The surface this antibody Fv covers on the Pseudomonas aeruginosa type 3 secretion system pilotin is a patch of aromatic and hydrophobic side chains on β-strands, bordered by arginines and charged loops.

Target: QPAPMSPKVTVGGSVGGVSLQARQAQLRLRLYAVVQGRMQTIAERRYRVSGLPLRYAFDLEVDRLEGEALYLRTELSWVGVAAVQASAWQQVAAGVDERVRLVRRDCFPNCTAARPEERSGND

Starting design: VH: QVQLQESGPGLVKPSQTLSLTCSFSGFSLLSSVVAVGWIRQPSGKGLEWLAHIFFDGDKDYNPSLKSRLTISKDTSKNQVSLKITSVTAADTAVYFCAHIDMVRRSVDYWGQGTLVTVSS VL: DIQMTQSTSSLSASVGDRVTITCRASQSIEDSLNWYQQKPGKAVKLLIYYASKLQSGVPSRFSGSGSGTDYTLTISSLQQEDFATYFCQQWYGYPLTFGQGTKLEIK

The two are predicted to dock like this:
């Protein structure tokens, strides 16, 4: 008999706000919470898309939320190109249809440098 | 209480590098969806966004100045720094440190500003 | 780049007046518009974010409205402390850009 599962909630919605200009793209969605005083990724989803809007969903155990505010970071890049072309941050809640409006970087659609991944606390 | 304090050289000669430091308190870059950044205002002129940096080191720069700008953080000291290379008289301005709410997409706290003059 | 235009650079008014300050974006910015107040010797203060949302601690005589390319800041009954320069700023896209400012002066 399977072990009892913790209660689950869904964070989900749609991603839009930019045209893919007939390109294949990847969306990277990271859900963050403050864990022990630090922003931590608690879930990640990746989608390959040829058009927007995209429907996304995270199914989360309630225990992992512990009453913390949740934040969603969404990044769009072209397939085969690491550089982020557009992104967004927002606060999100379970049970709410959370629409993401991507903000184009100034180099959109031709960003070529990957965002630097500097380590937090690398001081 | 969010507090931001700019520190800068006051006077810089043309062609040198301008270095600015923002020391902040009342929040942590590590525990919030906040960027810290820089906005400047030449005398009697409008405001110009320069750059901002996140907890994970992600950065955005004003593309008109990007080749001359470097933004960095020291999370253990609660500091963010900006360097502008090859300065000219056009870089004379009041420089503001900015606490930037990335969720609301607004600058919700500003420092008092520090004047930097570029003069021979 | 998205250009923000405040067509009026200076505006004279009296205490008690209703004042409207306008801001136009060079393209639709979908309410991604903030208003700031600047007084000499003081830190710049956020008044309105997302076109119409009042920042905590800002008096209710301030309001924002508009959509698309055209936005306004309204002060319903001008107070002595409201004489300042007002800037709009967009966050629809990078680079982040500001209007040139509207200075509100005592008549």
């Amino acid at each position: 008999q399977p072990a009892p599962m913790s209660p689950k909630v869904t964070v989900g919605g749609s991603v839009g706000g930019v045209s893919l200009q007939a390109r294949q793209a990847q969306l990277r969605l990271r859900l963050y919470a403050v864990v022990q005083g630090r922003m931590q990724t608690i879930a990640e989803r990746r989608y390959r898309v040829s058009g927007l809007p995209l429907r996304y969903a995270f199914d989360l155990e309630v225990d992992r939320l512990e009453g913390e505010a949740l934040y969603l970071r969404t990044e769009l890049s072209w397939v085969g190109v690491a550089a982020v072309q557009a992104s967004a941050w927002q606060q999100v809640a379970a049970g709410v249809d959370e629409r993401v409006r991507l903000v184009r970087r100034d180099c959109f659609p031709n960003c070529t440098a990957a965002r630097p991944e500097e380590r937090s606390g690398n001081d | 209480q969010v507090q931001l304090q700019e520190s800068g050289p006051g006077l810089v000669k043309p062609s040198q590098t301008l270095s600015l430091t923002c020391s902040f308190s009342g929040f942590s870059l590590l525990s919030s969806v906040v960027a810290v950044g820089w906005i400047r205002q030449p005398s009697g002129k409008g405001l110009e966004w320069l750059a901002h940096i996140f907890f994970d080191g992600d950065k955005d720069y004003n593309p008109s100045l990007k080749s001359r700008l470097t933004i960095s953080k020291d999370t253990s000291k609660n500091q963010v720094s900006l360097k502008i290379t090859s300065v000219t008289a056009a870089d004379t301005a009041v420089y503001f440190c900015a606490h930037i709410d990335m969720v609301r997409r607004s600058v919700d706290y500003w420092g008092q500003g520090t004047l930097v003059t570029v003069s021979s | 780049d998205i250009q923000m235009t405040q067509s009026t650079s200076s505006l004279s008014a009296s205490v008690g007046d209703r004042v409207t300050i306008t801001c136009r974006a060079s393209q639709s910015i979908e309410d991604s518009l903030n208003w700031y107040q600047q007084k000499p010797g003081k830190a710049v203060k956020l008044l309105i974010y997302y076109a119409s949302k009042l920042q905590s601690g800002v008096p209710s005589r301030f309001s924002g409205s508009g959509s698309g390319t055209d936005y306004t800041l309204t002060i319903s009954s001008l107070q002595q402390e409201d004489f300042a320069t007002y800037f709009c700023q967009q966050w629809y896209g990078y680079p982040l850009t500001f209007g040139q400012g509207t200075k509100l002066e005592i008549k």

Every structure and binding effect here is computed, not measured. Numbering is sequential along each chain. Binder residues are marked VH or VL, and unmarked residues belong to the target. Each step edits the current lead, initially the starting design.

## Step 1: VH 56, VL 30

Problem: Is the VH Asp56Arg + VL Glu30Asp variant predicted to bind more strongly?

Solution: No, it is predicted to bind far more weakly. VH Asp56 in CDR-H2 forms a salt bridge with Arg73, while VL Glu30 only grazes Arg101. The variant cannot be placed reliably, but confronting Arg73 with another positive charge is a plausible cause.

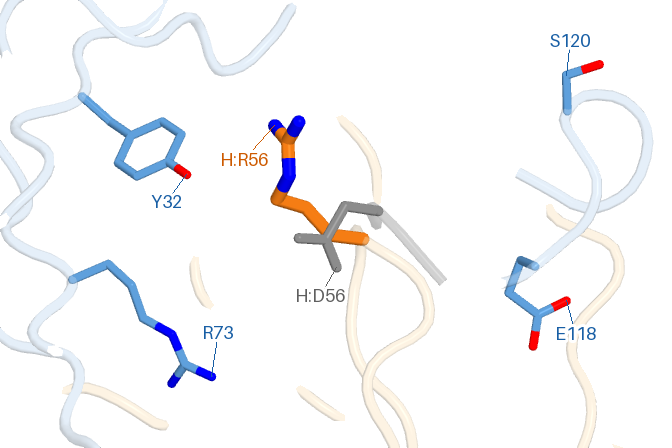
VH Asp56Arg near Tyr32 and Arg73, with the old side chain gray, the new one orange and target residues blue. Here and below, any dashes link polar atoms that lie close in one sampled model; the text counts only contacts that most of the models share.

## Step 2: VH 58 and 59

Problem: Is VH Asp58Glu + VH Lys59Ile likely to make the binder stickier?

Solution: No, it is modelled as slightly less sticky. The longer acid keeps its salt bridges to Arg73 and Arg115, and VH 59 stays peripheral. Nearby VH Asp60 loses its bridge to Arg105, which may contribute.

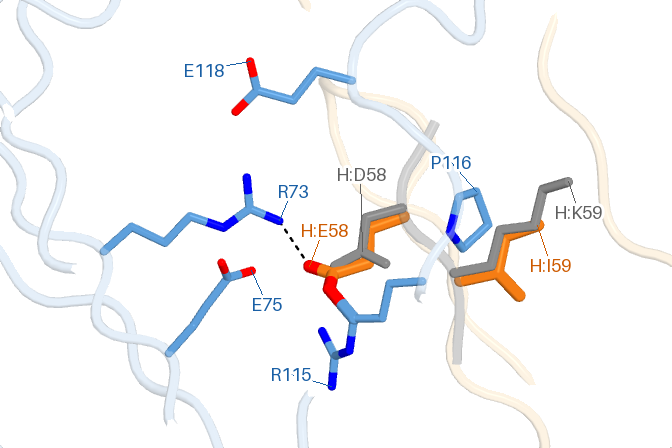
VH Asp58Glu + VH Lys59Ile near Arg73, Arg115 and Pro116.

## Step 3: VH 31 and 58

Problem: Would VH Ser31Ile + VH Asp58Glu hurt the binder's grip?

Solution: Yes, predicted binding weakens sharply. The isoleucine in CDR-H1 settles against Val34 and the glutamate keeps both bridges, but VH Val33 leaves Met39, VH Met102 leaves Trp89 and VH Asp60 loses Arg105. One new contact seems to cost several established ones.

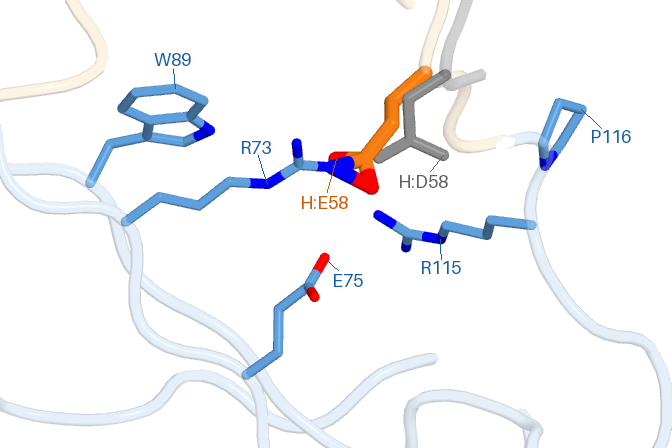
VH Asp58Glu near Arg73, Glu75 and Arg115.

## Step 4: VH 57, VL 94

Problem: Does VH Gly57Asn + VL Tyr94Arg reduce binding?

Solution: Yes, computed binding falls. The asparagine adds hydrogen bonds to the backbone of Glu118 and Arg119. However, VL Tyr94 in CDR-L3 lies across Val103, Arg105 and Asp106, whereas the arginine keeps only Asp106 and approaches Arg115, which probably repels it.

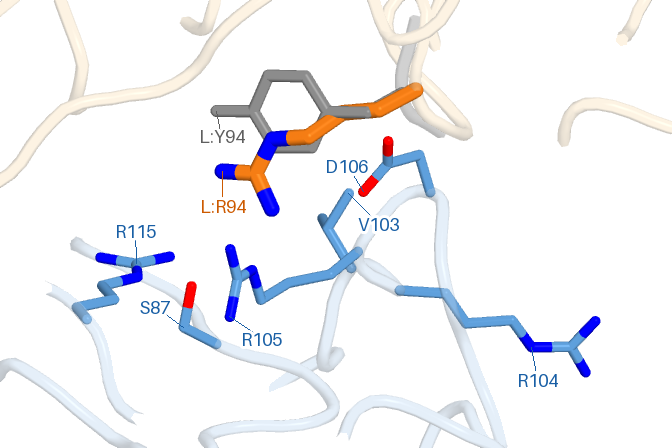
VL Tyr94Arg near Val103, Arg105, Asp106 and Arg115.

## Step 5: VH 57 and 58

Problem: Is the VH Gly57Asp + VH Asp58Glu variant worse at binding than the current lead?

Solution: No, it is predicted to be better, and becomes the current lead. VH Glu58 keeps both bridges and adds packing against Arg73. Yet it also nears Glu117 and Glu118, and VH 57 trades a glancing touch on Pro116 for like-charged Asp123, so the contacts do not readily explain the gain.

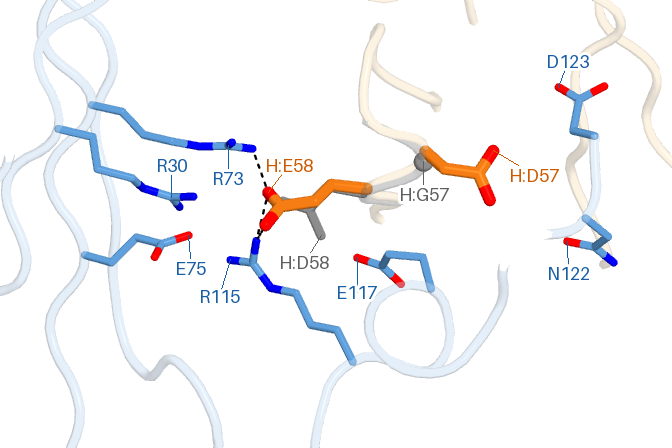
VH Gly57Asp + VH Asp58Glu near Arg73, Arg115 and Asp123.

## Step 6: VH 102, VL 32

Problem: Is the VH Met102Phe + VL Ser32Gln variant predicted to bind more strongly?

Solution: No, its modelled binding is much weaker. VH 102 in CDR-H3 still meets Trp89, but neighboring VH Val103 loses Gln90, and VL 32 gives up its hydrogen bond to Arg101. A rigid ring may fit less well than flexible methionine, though either edit could be responsible.

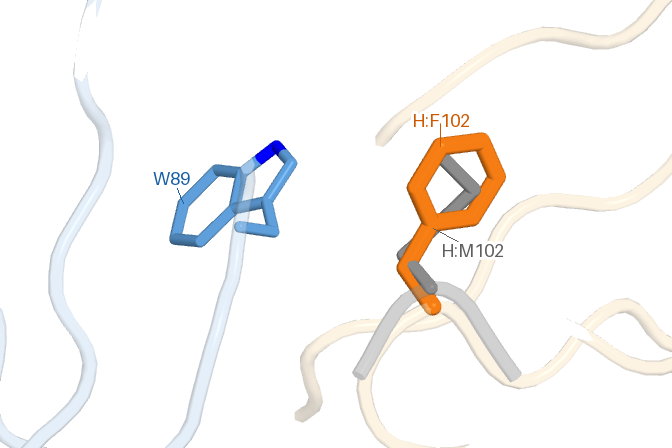
VH Met102Phe beside Trp89.

## Step 7: VH 102, VL 92

Problem: Is VH Met102Leu + VL Tyr92Glu likely to make the binder stickier?

Solution: No, it is expected to be far less sticky. Leucine still touches Trp89, and VL 92 swaps packing against Arg101 for a salt bridge. Both look reasonable, but VL Trp91 loses its backbone hydrogen bond to Arg101, and VH Leu30 leaves Arg38.

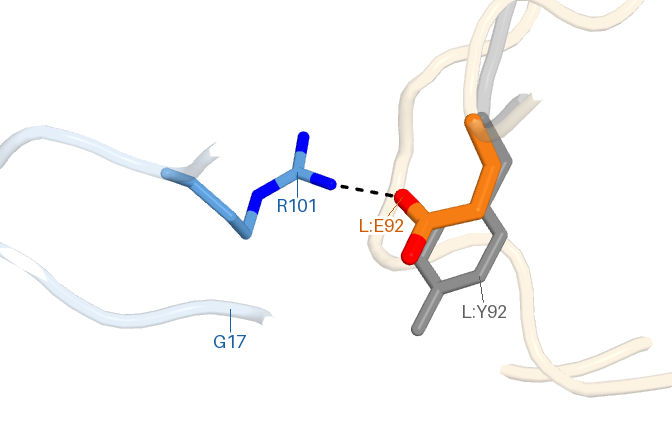
VL Tyr92Glu near Gly17 and Arg101.

## Step 8: VH 31

Problem: Would VH Ser31Thr hurt the binder's grip?

Solution: Yes, the predicted grip weakens. Serine skims Val34 and the stretch from Gly37 to Met39. Threonine presses on Val34 while VH Leu30 loses Arg38, suggesting that a branched side chain nudges the loop aside.

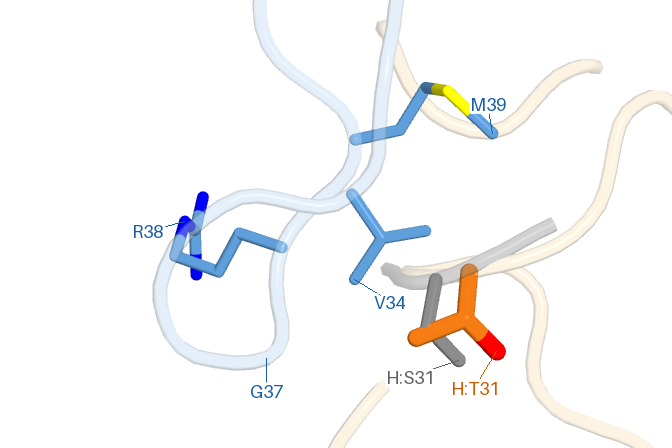
VH Ser31Thr near Val34, Arg38 and Met39.

## Step 9: VH 30 and 58

Problem: Does VH Leu30Ala + VH Glu58Asp reduce binding?

Solution: No, computed binding holds, and the lead stays. Alanine gives up packing against Arg38 but keeps the backbone hydrogen bond with Met39, which needs no particular side chain. The shorter acid still reaches Arg73 and Arg115.

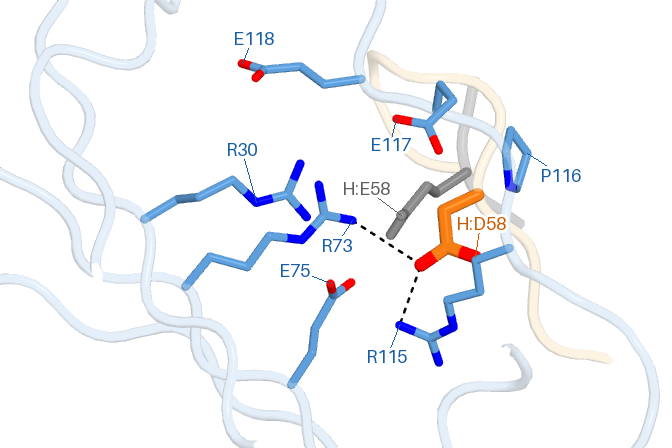
VH Glu58Asp near Arg73, Arg115 and Glu118.

## Step 10: VH 58

Problem: Is VH Glu58Asp alone worse at binding than the current lead?

Solution: No, it is predicted to be slightly better and is carried forward. Aspartate retains both bridges while standing clear of Glu117 and Glu118, perhaps easing repulsion. The lead now differs from the start only by VH Gly57Asp, isolating that edit as favorable.

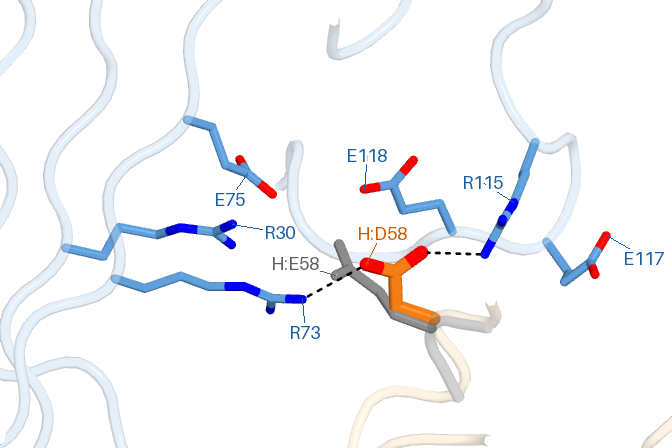
VH Glu58Asp near Arg73, Arg115, Glu117 and Glu118.

## Step 11: VH 103, VL 91

Problem: Is the VH Val103Ser + VL Trp91Tyr variant predicted to bind more strongly?

Solution: No, it is predicted to bind more weakly. Serine hydrogen-bonds to the Gln91 backbone, and the tyrosine's backbone bonds to Arg101. These polar links apparently fail to replace what is removed, including the valine's packing against Tyr71 and Gln90.

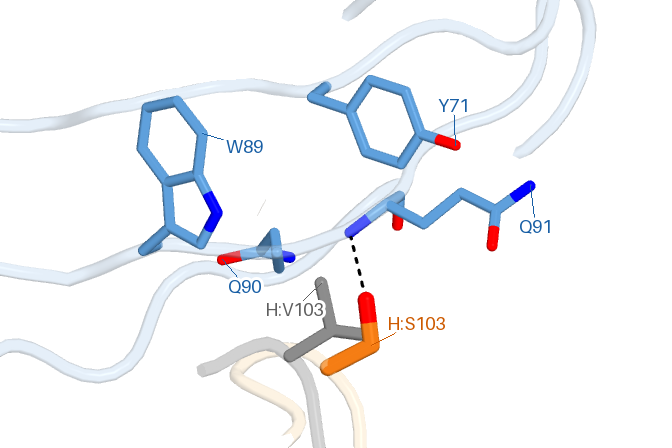
VH Val103Ser near Tyr71, Gln90 and Gln91.

## Step 12: VL 94 and 95

Problem: Is VL Tyr94Lys + VL Pro95Arg likely to make the binder stickier?

Solution: No, it is modelled as much less sticky. VL Arg95 gains a salt bridge to Asp106, but the lysine loses the tyrosine's contacts with Val103, Arg104 and Asp106 and sets a positive charge against Arg105. Removing proline may also loosen the loop.

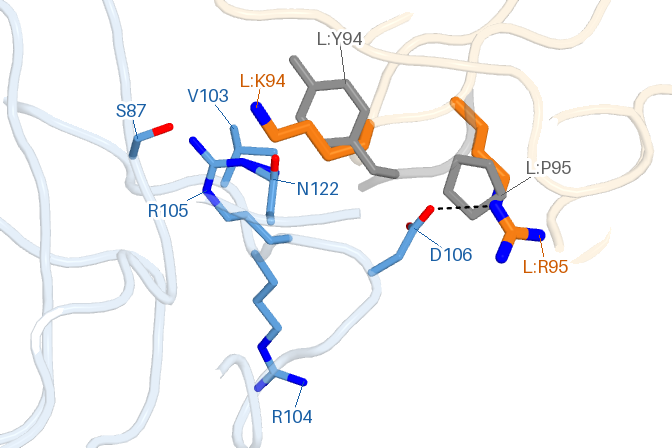
VL Tyr94Lys + VL Pro95Arg near Arg105 and Asp106.

## Step 13: VH 31 and 59

Problem: Would VH Ser31Ile + VH Lys59Thr hurt the binder's grip?

Solution: Yes, a slight weakening is expected. Isoleucine rests on Val34 and Gly37, while VH 59 stays marginal. VH Val33 again loses Met39, and VH Phe55 loses Tyr32, consistent with bulk at VH 31 disturbing nearby packing.

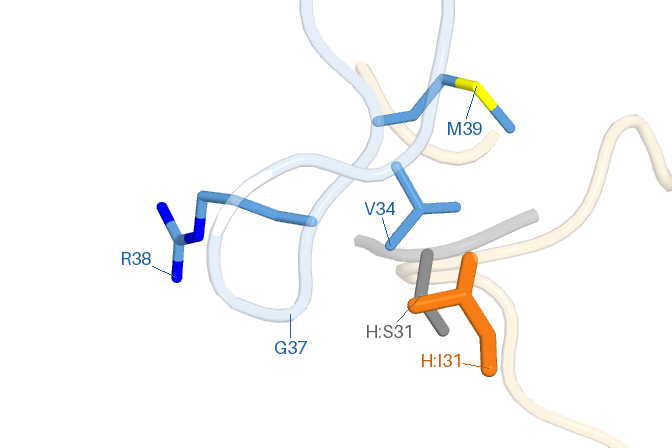
VH Ser31Ile near Val34, Gly37 and Met39.

## Step 14: VL 94

Problem: Does VL Tyr94Gln reduce binding?

Solution: Yes, it reduces predicted binding. Glutamine preserves the backbone hydrogen bond with Arg104 and still meets Arg105 and Asp106, but no longer covers Val103. With no charge added, the missing ring is the likely cause.

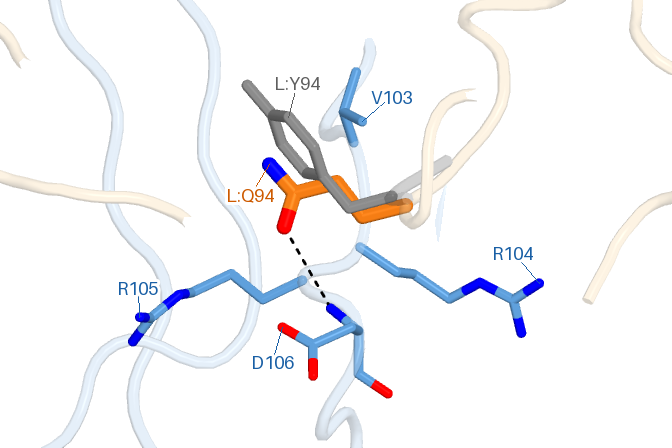
VL Tyr94Gln near Val103, Arg104, Arg105 and Asp106.

## Step 15: VH 30 and 54

Problem: Is the VH Leu30Ala + VH Phe54Leu variant worse at binding than the current lead?

Solution: No, it is computed to be better and takes over as lead. Leucine at VH 54 nestles against Trp89, which phenylalanine only brushes, and VH Ala30 keeps the backbone bond to Met39. Since the alanine shows no benefit in step 9, the leucine is the likelier contributor, though it is never tested alone.

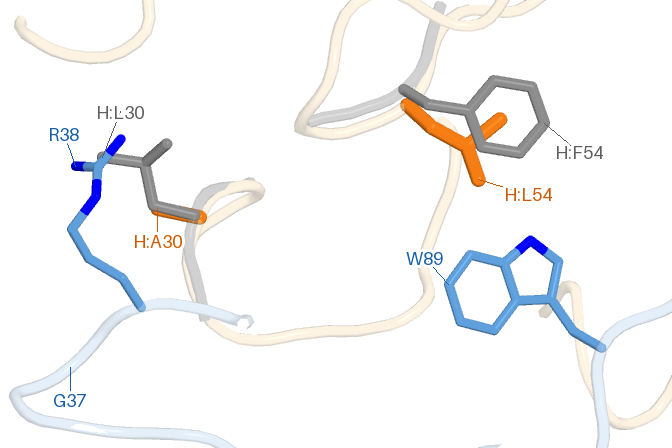
VH Leu30Ala + VH Phe54Leu near Arg38 and Trp89.

## Step 16: VL 30

Problem: Is the VL Glu30Asp variant predicted to bind more strongly?

Solution: No, predicted binding is comparable, and the lead stays. Aspartate makes closer contact with Arg101 to no clear effect. This points to VH Asp56Arg as the damaging edit in step 1.

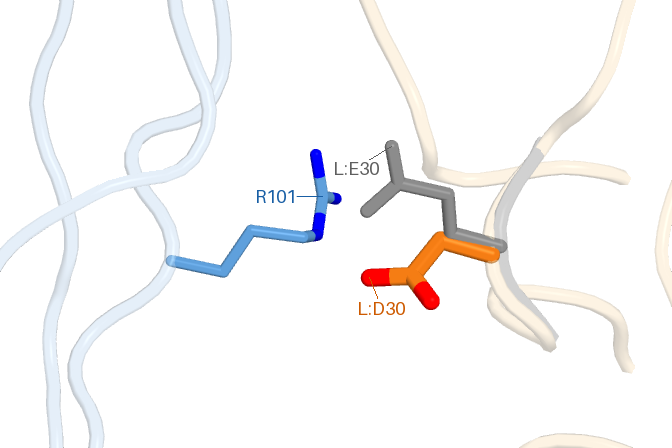
VL Glu30Asp beside Arg101.

## Step 17: VH 105, VL 94

Problem: Is VH Arg105Gln + VL Tyr94Phe likely to make the binder stickier?

Solution: No, modelled binding is about the same, and neither edit is kept. Phenylalanine reproduces the tyrosine's contacts, suggesting the hydroxyl is dispensable. VH Gln105 loses a hydrogen bond to the Arg101 backbone and packing against Val103 at little apparent cost.

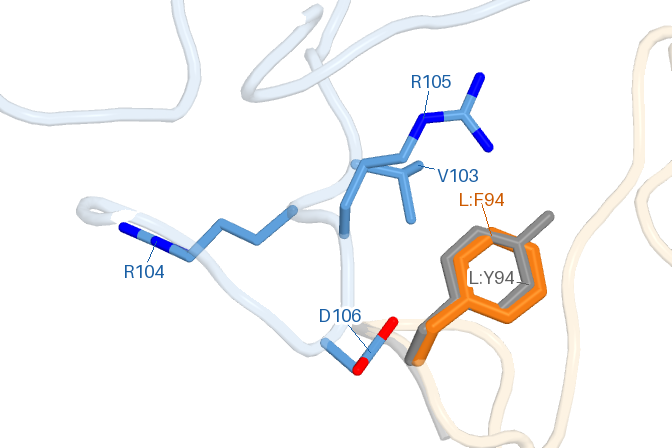
VL Tyr94Phe near Val103, Arg105 and Asp106.

## Step 18: VH 59, VL 92

Problem: Would VH Lys59Thr + VL Tyr92Glu hurt the binder's grip?

Solution: No, binding is expected to hold steady, leaving the lead unchanged. VH 59 loses a backbone hydrogen bond to Arg105, while VL Glu92 gains a salt bridge to Arg101. Tolerance of the glutamate here casts suspicion on VH Met102Leu in step 7.

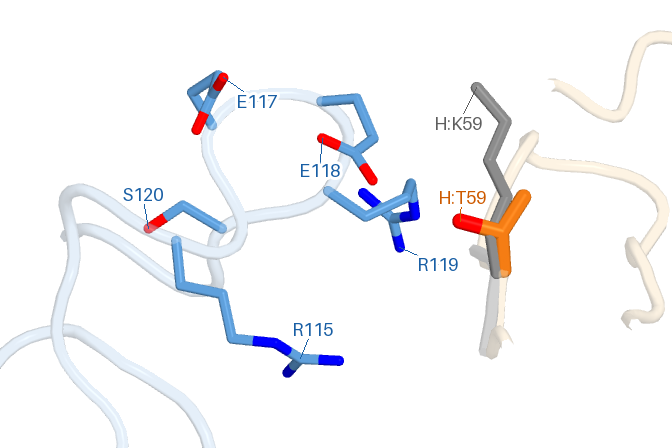
VH Lys59Thr near Arg115, Glu118 and Arg119.

## Step 19: VL 91

Problem: Does VL Trp91Val reduce binding?

Solution: Yes, computed binding drops. Tryptophan leans on Val103, whereas the much smaller valine makes no lasting contact. The binder shifts and VH Asp60 loses its bridge to Arg105, so the large ring may help seat the Fv.

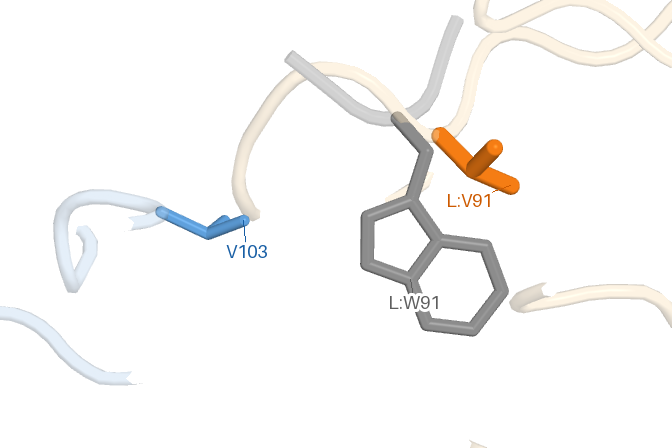
VL Trp91Val beside Val103.

## What the target wants

The best design overall comes from step 15. It carries VH Leu30Ala + VH Phe54Leu + VH Gly57Asp and is predicted to bind far better than the start, with a confidently modelled interface.

Final design: VH: QVQLQESGPGLVKPSQTLSLTCSFSGFSLASSVVAVGWIRQPSGKGLEWLAHILFDDDKDYNPSLKSRLTISKDTSKNQVSLKITSVTAADTAVYFCAHIDMVRRSVDYWGQGTLVTVSS VL: DIQMTQSTSSLSASVGDRVTITCRASQSIEDSLNWYQQKPGKAVKLLIYYASKLQSGVPSRFSGSGSGTDYTLTISSLQQEDFATYFCQQWYGYPLTFGQGTKLEIK

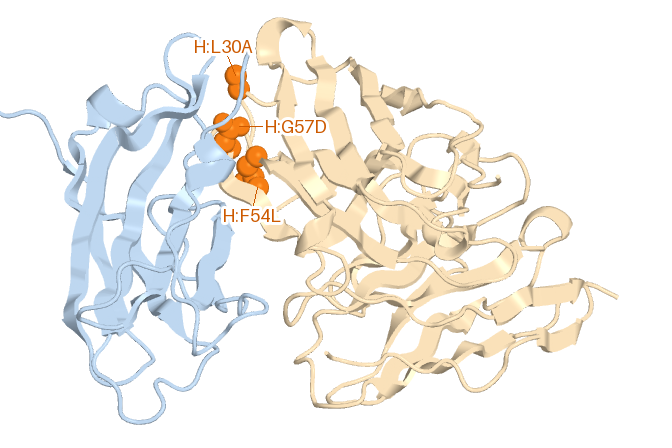
The final complex, with the target pale blue, the binder pale orange and side chains that differ from the start as orange spheres.

The predictions favor hydrophobic cover for the patch around Trp89, Tyr71 and Met39, supplied by VH Val33, VH Leu54, VH Phe55, VH Met102 and VH Val103. Beside it, they favor acids: VH Asp56 and VH Asp58 pair with Arg73, and the latter also with Arg115. VH Asp57 helps too, for reasons the contacts leave unclear. The loop from Val103 to Asp106 suits aromatic rings, with tryptophan at VL 91 and tyrosine or phenylalanine at VL 94. VH 30 binds through its backbone and can be small.

The predictions disfavor positive charge at VH 56 or VL 94, branched side chains in place of VH Ser31, and giving up either of those VL rings. Replacing VH Met102 or making VH Val103 polar also looks risky, although that evidence comes only from paired edits.